Researcher: The target is ribosomal RNA small subunit methyltransferase A from Lygus hesperus: MTYRHLLFMQQRLMAQLRLGYKDKFSLYVDKKRHVIDCTALCMSCNRLEQETLGHFILLCPIYKPYRLHYLQRFVPESCTIPAERVDSTMLDLLNCSDDLDKVAAICRYVRSALRLRSFSLNE

The starting design is a 64-residue minibinder: NSYSSLSRRQIRFIVRSAIEASKITGEKSPREIAKEYLKDLSSSYSEEEIEEIVDRYLKELENQ

Predicted structure:
């Protein structure tokens, strides 16, 4: 029961992340809706970069400790992901339906990052 | 104050973020993470300025 509910919530979050390649999307975590507009600048960092899903998961320096902690074995943290490889790296990361450990790691990353993002929006 | 690329509010958020990340990950101290953040988010600060900024803002946040 509880395990099935957790797995369903994680798979739903993964589906929402896969849709985030379009333009604007919502993520539902901890009973809170988080809206990310991929045409807007990231409010969590000072780099003046659009808040794309690639920025949010792979590039934003404010979330780097979370990438090192949760995602390192899947996408080793590097200062050298070429800009032309960001989208393909994201697709490879999110193509993981049967790897429950990877799904959990991505979901924990997203939960931690969204909590921090909420603080930057409420400053 | 002349933190040329970061406001006081941005720096407070950065240092708070370092404290939170240290608690969640348990791998680096807030000081280590905050210094890395400032290096990543601005090229305007010397190593000495980064140490001073981190010292000041950690003390402020710890005294709350």
């Amino acid at each position: 029961m509880t395990y099935r509910h957790l797995l369903f919530m994680q798979q739903r979050l993964m589906a929402q992340l896969r849709l985030g390649y379009k333009d604007k999307f919502s993520l539902y975590v901890d009973k809170k809706r988080h809206v990310i507009d991929c045409t807007a600048l990231c409010m969590s960092c000072n780099r003046l970069e659009q808040e794309t899903l690639g920025h949010f998961i792979l590039l934003c320096p404010i979330y780097k400790p979370y990438r090192l902690h949760y995602l390192q074995r899947f996408v080793p943290e590097s200062c050298t992901i070429p800009a032309e490889r960001v989208d393909s790296t994201m697709l490879d990361l999110l193509n993981c339906s049967d790897d429950l450990d990877k799904v959990a790691a991505i979901c924990r990353y997203v939960r931690s990052a969204l909590r921090l993002r909420s603080f930057s929006l409420n400053e | 104050n002349s933190y040329s690329s970061l406001s006081r509010r941005q720096i407070r958020f950065i240092v708070r973020s370092a404290i939170e990340a240290s608690k969640i990950t348990g791998e680096k101290s807030p000081r280590e993470i905050a210094k890395e953040y400032l290096k990543d988010l601005s090229s305007s600060y010397s190593e000495e300025e980064i140490e001073e900024i981190v010292d000041r803002y950690l003390k402020e946040l710890e005294n709350q």

How does it sit?

Modeller: All structures and binding effects here are computed, not measured. The binder's first helix lies across target Ile62, Pro65, Tyr66, Leu116 and Phe119. Its second helix also meets Ile62 and, along with its N-terminal loop, reaches the target loop around Asn46.

Researcher: Binder Leu6 rests against target Asn46. What does Leu6Lys do?

Modeller: Predicted binding is about the same, so leucine stays. Lysine finds no steady partner, suggesting that the original contact matters little.

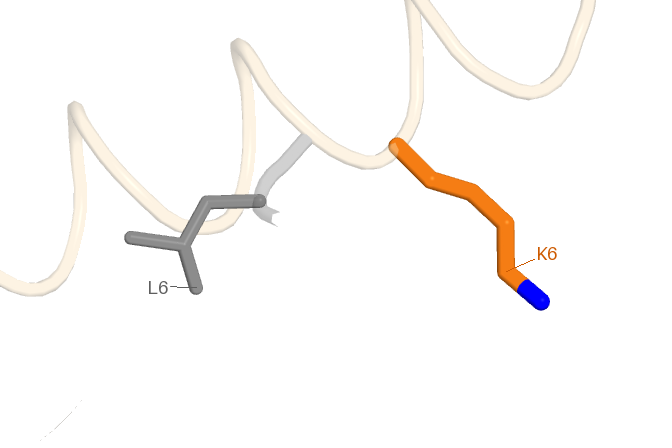
Leu6Lys, with the old side chain gray and the new orange; target residues, blue elsewhere, are too distant to appear. The close-ups each come from a single predicted structure, whose polar contacts are dashed; the text counts only contacts that most of the models share.

Researcher: Ser4, in the same binder loop, has no lasting contact. And Ser4Pro?

Modeller: The modelled interaction gets stronger, making this mutant the parent for comparison. Pro4 touches target Leu48 and forms a backbone hydrogen bond to Asn46, perhaps because proline stiffens the loop.

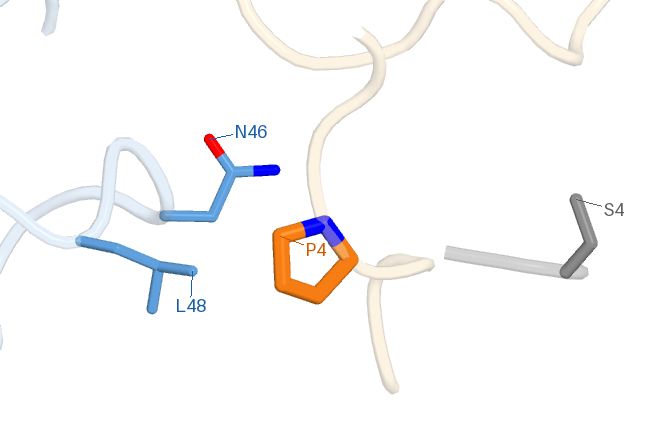
Ser4Pro beside target Asn46 and Leu48.

Researcher: On the first helix, Ser17 touches target Ile62 and Leu116. What about Ser17Met?

Modeller: Predicted binding is much weaker. Methionine meets Leu116 and Phe119, while binder Phe13 loses target Ser44 and Ile62. The two bulky neighbours may crowd each other.

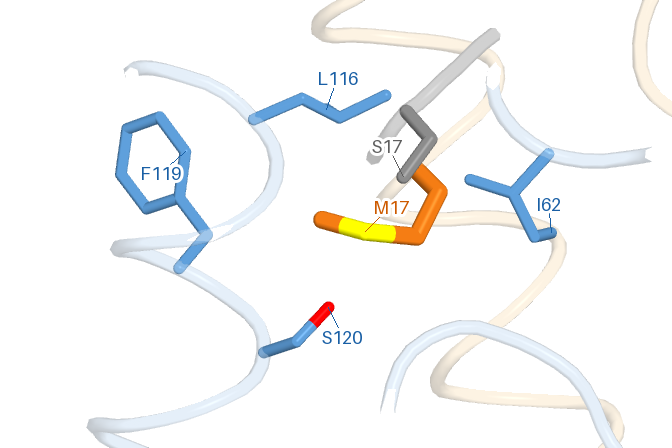
Ser17Met with target Ile62, Leu116 and Phe119.

Researcher: Arg16Val/Glu20Ser/Glu27Tyr replaces salt bridges to target Glu123 and Arg115, and a glancing loop contact with His69. What happens?

Modeller: The modelled interaction weakens. Val16 touches target Phe119, Ser20 hydrogen-bonds to Tyr66, and Tyr27 has no steady partner. Losing the charge pairs is a plausible cause, though no mutation is isolated.

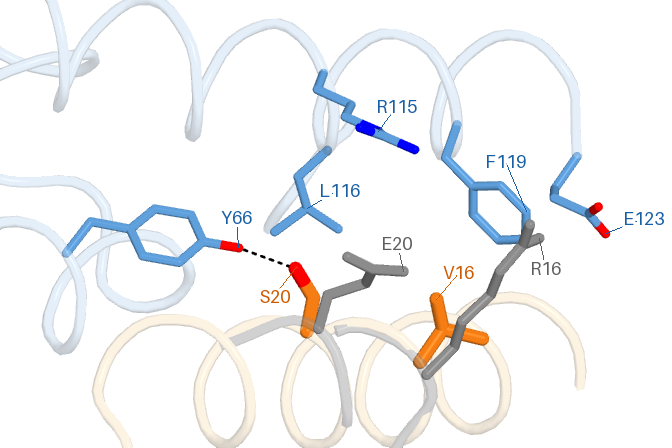
Arg16Val and Glu20Ser with target Tyr66, Arg115, Phe119 and Glu123.

Researcher: And Tyr3Phe/Glu27Trp/Tyr37Phe? Binder Tyr3 touches target Arg47, Glu27 grazes His69, and second-helix Tyr37 sits on Ile62 and Pro65, hydrogen-bonding to Ile62's backbone.

Modeller: Binding is predicted to be far weaker. Both phenylalanines keep their packing and Trp27 meets target Leu68, but position 37 loses its hydrogen bond. That hydroxyl may matter, although the other mutations could contribute.

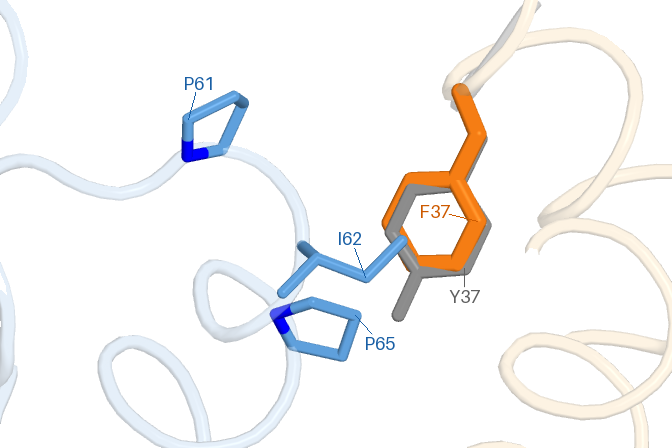
Tyr37Phe against target Pro61, Ile62 and Pro65.

Researcher: First-helix Phe13 contacts target Ser44, Ile62, Phe119 and Ser120. How does Phe13Arg fare?

Modeller: Predicted binding is weaker. Arginine keeps only Ser120, and binder Ser17 also loses Ile62, probably leaving this hydrophobic patch poorly covered.

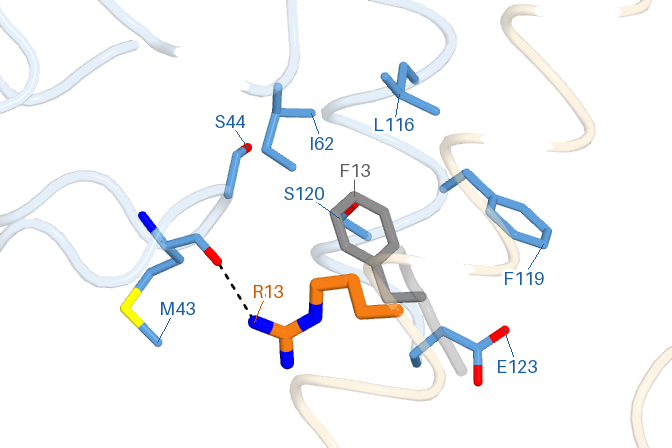
Phe13Arg with target Ser44, Ile62, Phe119 and Ser120.

Researcher: Further along that helix, Ile24 leans on target Tyr66. What follows from Ile24Ser?

Modeller: The modelled interaction hardly changes, and the parent stays. Serine still reaches Tyr66, so bulk seems unnecessary here.

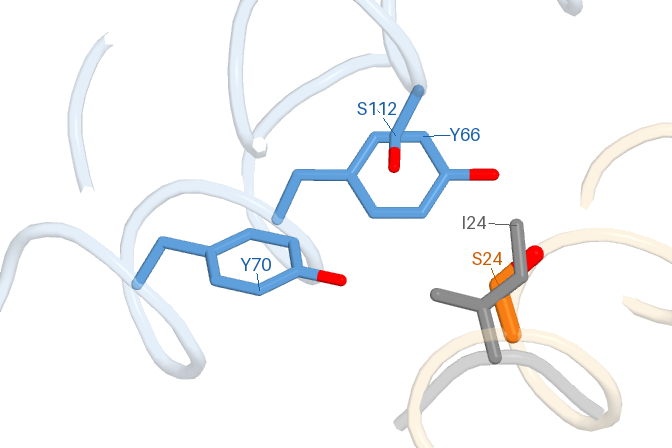
Ile24Ser near target Tyr66, Tyr70 and Ser112.

Researcher: Phe13Trp/Glu20His/Tyr37Phe changes both rings on target Ile62 and the salt bridge to Arg115. The result?

Modeller: Weaker predicted binding. Trp13 hydrogen-bonds to target Ser44's backbone but leaves Ile62. His20 lies on Leu116 and Phe119 without the salt bridge, and Phe37 lacks tyrosine's hydrogen bond. Together, the losses apparently outweigh the gains.

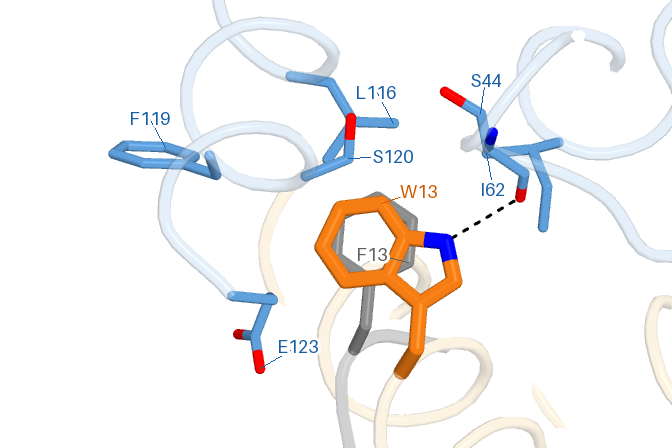
Phe13Trp among target Ser44, Ile62, Leu116 and Phe119.

Researcher: First-helix Thr25 touches target Tyr66 and His69. And Thr25Val?

Modeller: Predicted binding is similar, so threonine remains. Valine touches Pro65 and His69, and its comparable shape probably serves equally well.

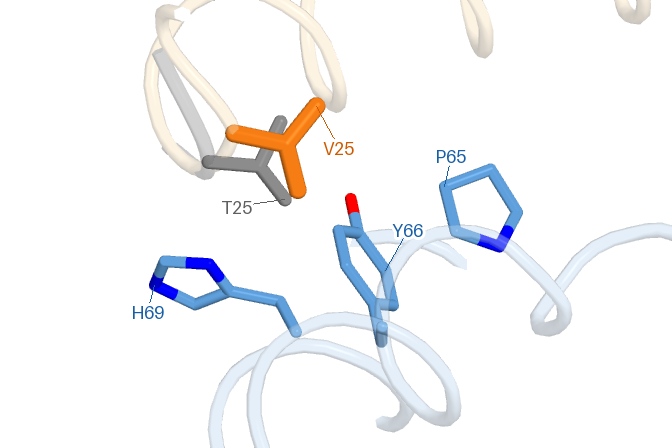
Thr25Val beside target Pro65, Tyr66 and His69.

Researcher: What about Arg9Ile/Ile33Met/Asp40Asn? Binder Arg9 skims target Glu123; on the second helix, Ile33 brushes Pro65 and Asp40 makes a backbone hydrogen bond to Arg47.

Modeller: The modelled interaction gets much weaker. Ile9 has no steady contact, Met33 rests on Pro65, and Asn40 keeps the bond. These contacts don't explain the drop.

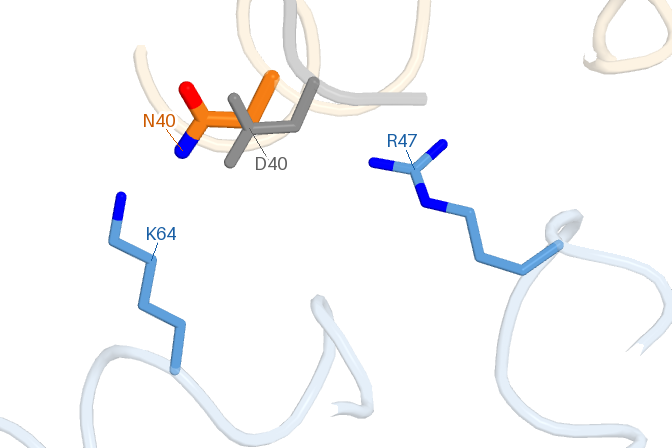
Asp40Asn with target Arg47 and Lys64.

Researcher: Tyr37Glu replaces the ring on target Ile62 and Pro65. How does that compare?

Modeller: Predicted binding is far weaker. Glutamate touches Ile62 but loses Pro65 and the backbone hydrogen bond. A charge probably suits this nonpolar surface poorly.

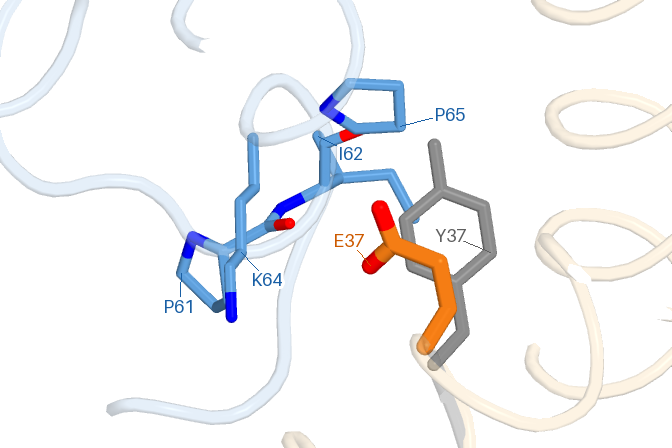
Tyr37Glu with target Pro61, Ile62, Lys64 and Pro65.

Researcher: Phe13Arg/Ser17Met/Ile24Val changes the pair covering target Ile62, Leu116 and Phe119, plus a contact with Tyr66. What happens?

Modeller: Predicted binding is stronger, and this mutant becomes the parent. Arg13 hydrogen-bonds to the backbones of target Met43 and Ser44, Met17 covers Ile62, Leu116 and Phe119, and Val24 keeps Tyr66. The first two mutations each hurt alone. Together, methionine may take over the ring's hydrophobic role while flexible arginine leaves it room. Valine's share is unknown.

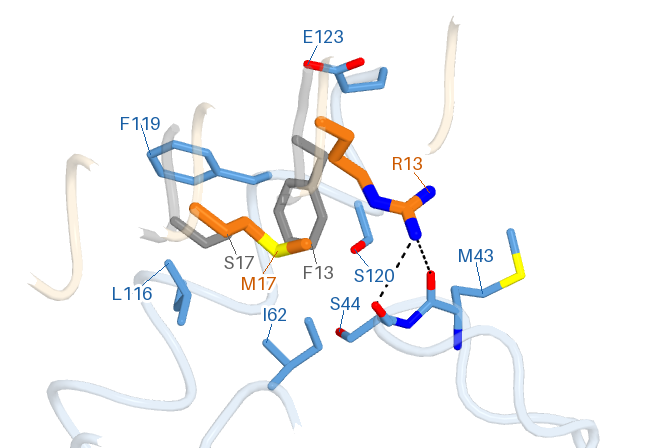
Phe13Arg and Ser17Met with target Met43, Ser44, Ile62, Leu116 and Phe119.

Researcher: And Met17Glu/Ala21His/Asp40Asn? Binder Met17 covers that patch, Ala21 sits against target Pro65 and Tyr66, and Asp40 meets Arg47 and Pro61.

Modeller: The modelled interaction is far weaker, and the binder's placement is too uncertain to assign contacts. Burying a charge at 17 or crowding position 21 could be responsible.

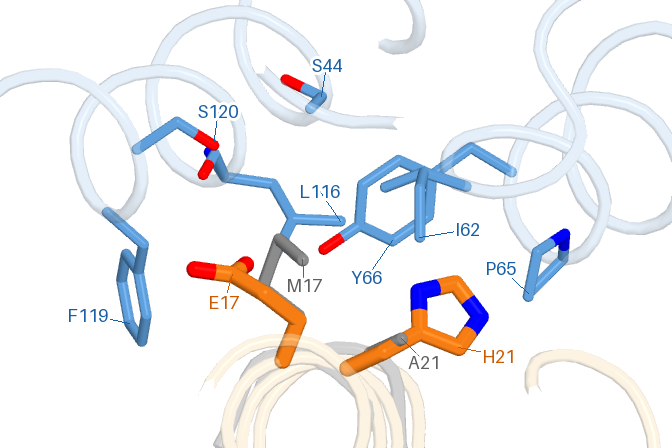
Met17Glu and Ala21His, overlaid on the parent's pose, near target Ile62, Pro65, Tyr66 and Leu116.

Researcher: In this parent, loop residue Glu27 hydrogen-bonds to target His69. What does Glu27Leu do?

Modeller: Predicted binding holds level, and glutamate stays. Leucine makes no lasting contact, so the bond looks dispensable.

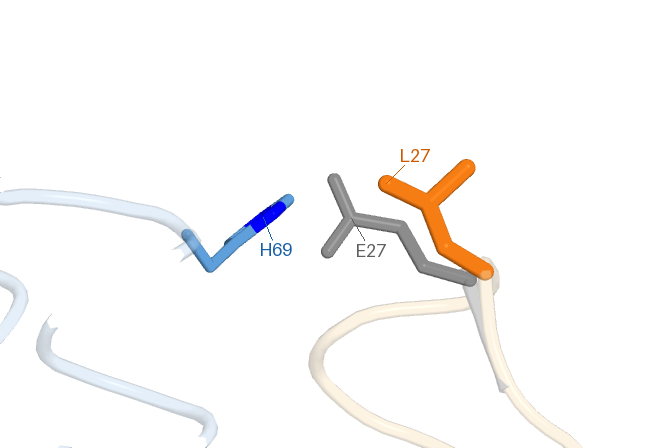
Glu27Leu near target His69.

Researcher: Arg13Gln/Met17Ala/Tyr37Gln alters the side chains bonding to target Met43, Ser44 and Ile62, and the methionine on the hydrophobic patch. How does it fare?

Modeller: Much weaker binding is predicted. Gln13 and Gln37 bond instead to the backbones of target Leu116 and Pro61, and Ala17 reaches only Leu116. Reduced hydrophobic coverage probably contributes, though the effects can't be separated.

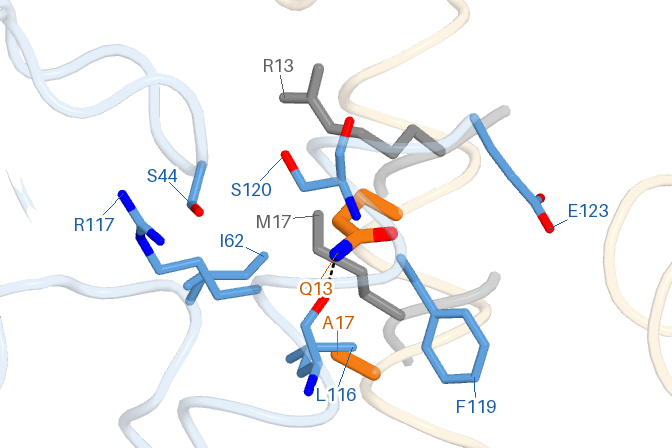
Arg13Gln and Met17Ala with target Ser44, Ile62, Leu116 and Phe119.

Researcher: Second-helix Leu41 touches target Cys45, Pro61 and Ile62. And Leu41Val?

Modeller: The modelled interaction is essentially unchanged, so leucine stays. Valine keeps Cys45 and gains a backbone hydrogen bond to Asn46, perhaps offsetting the lost packing.

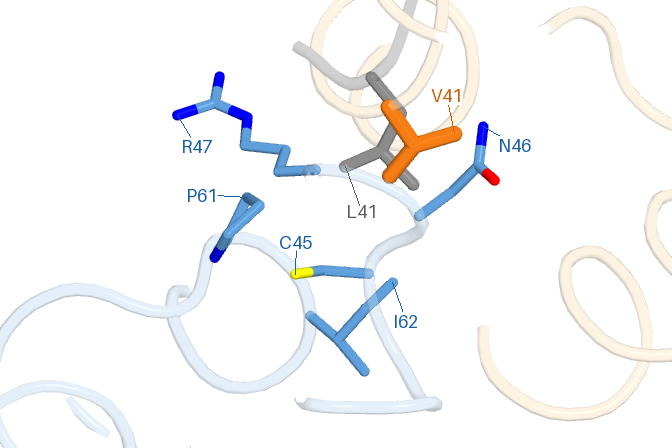
Leu41Val with target Cys45, Asn46, Pro61 and Ile62.

Researcher: Which design is best overall?

Modeller: Ser4Pro/Phe13Arg/Ser17Met/Ile24Val, with a confidently modelled interface and far stronger predicted binding than the start: NSYPSLSRRQIRRIVRMAIEASKVTGEKSPREIAKEYLKDLSSSYSEEEIEEIVDRYLKELENQ

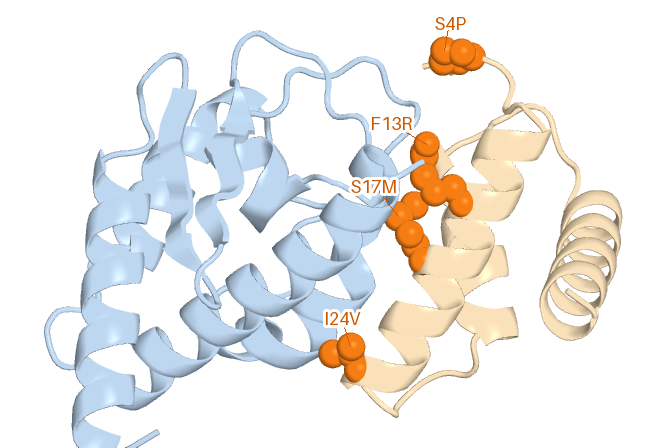
The final complex, with the target pale blue, the binder pale orange and mutated side chains as orange spheres.

Researcher: What does this target want from a binder?

Modeller: The predictions favor hydrophobic cover over target Ile62, Leu116 and Phe119, bordered by hydrogen bonds to the target's backbone. On the binder, that means methionine at 17 paired with arginine at 13, tyrosine at 37 on target Ile62 and Pro65, and proline at 4 by the Asn46 loop. Combined mutants more tentatively support a small residue at 21 and salt bridges from Arg16 and Glu20. Binder positions 6, 24, 25, 27 and 41 tolerate the substitutions tried. Avoid introducing Arg13 or Met17 alone, or placing glutamate against the hydrophobic patch.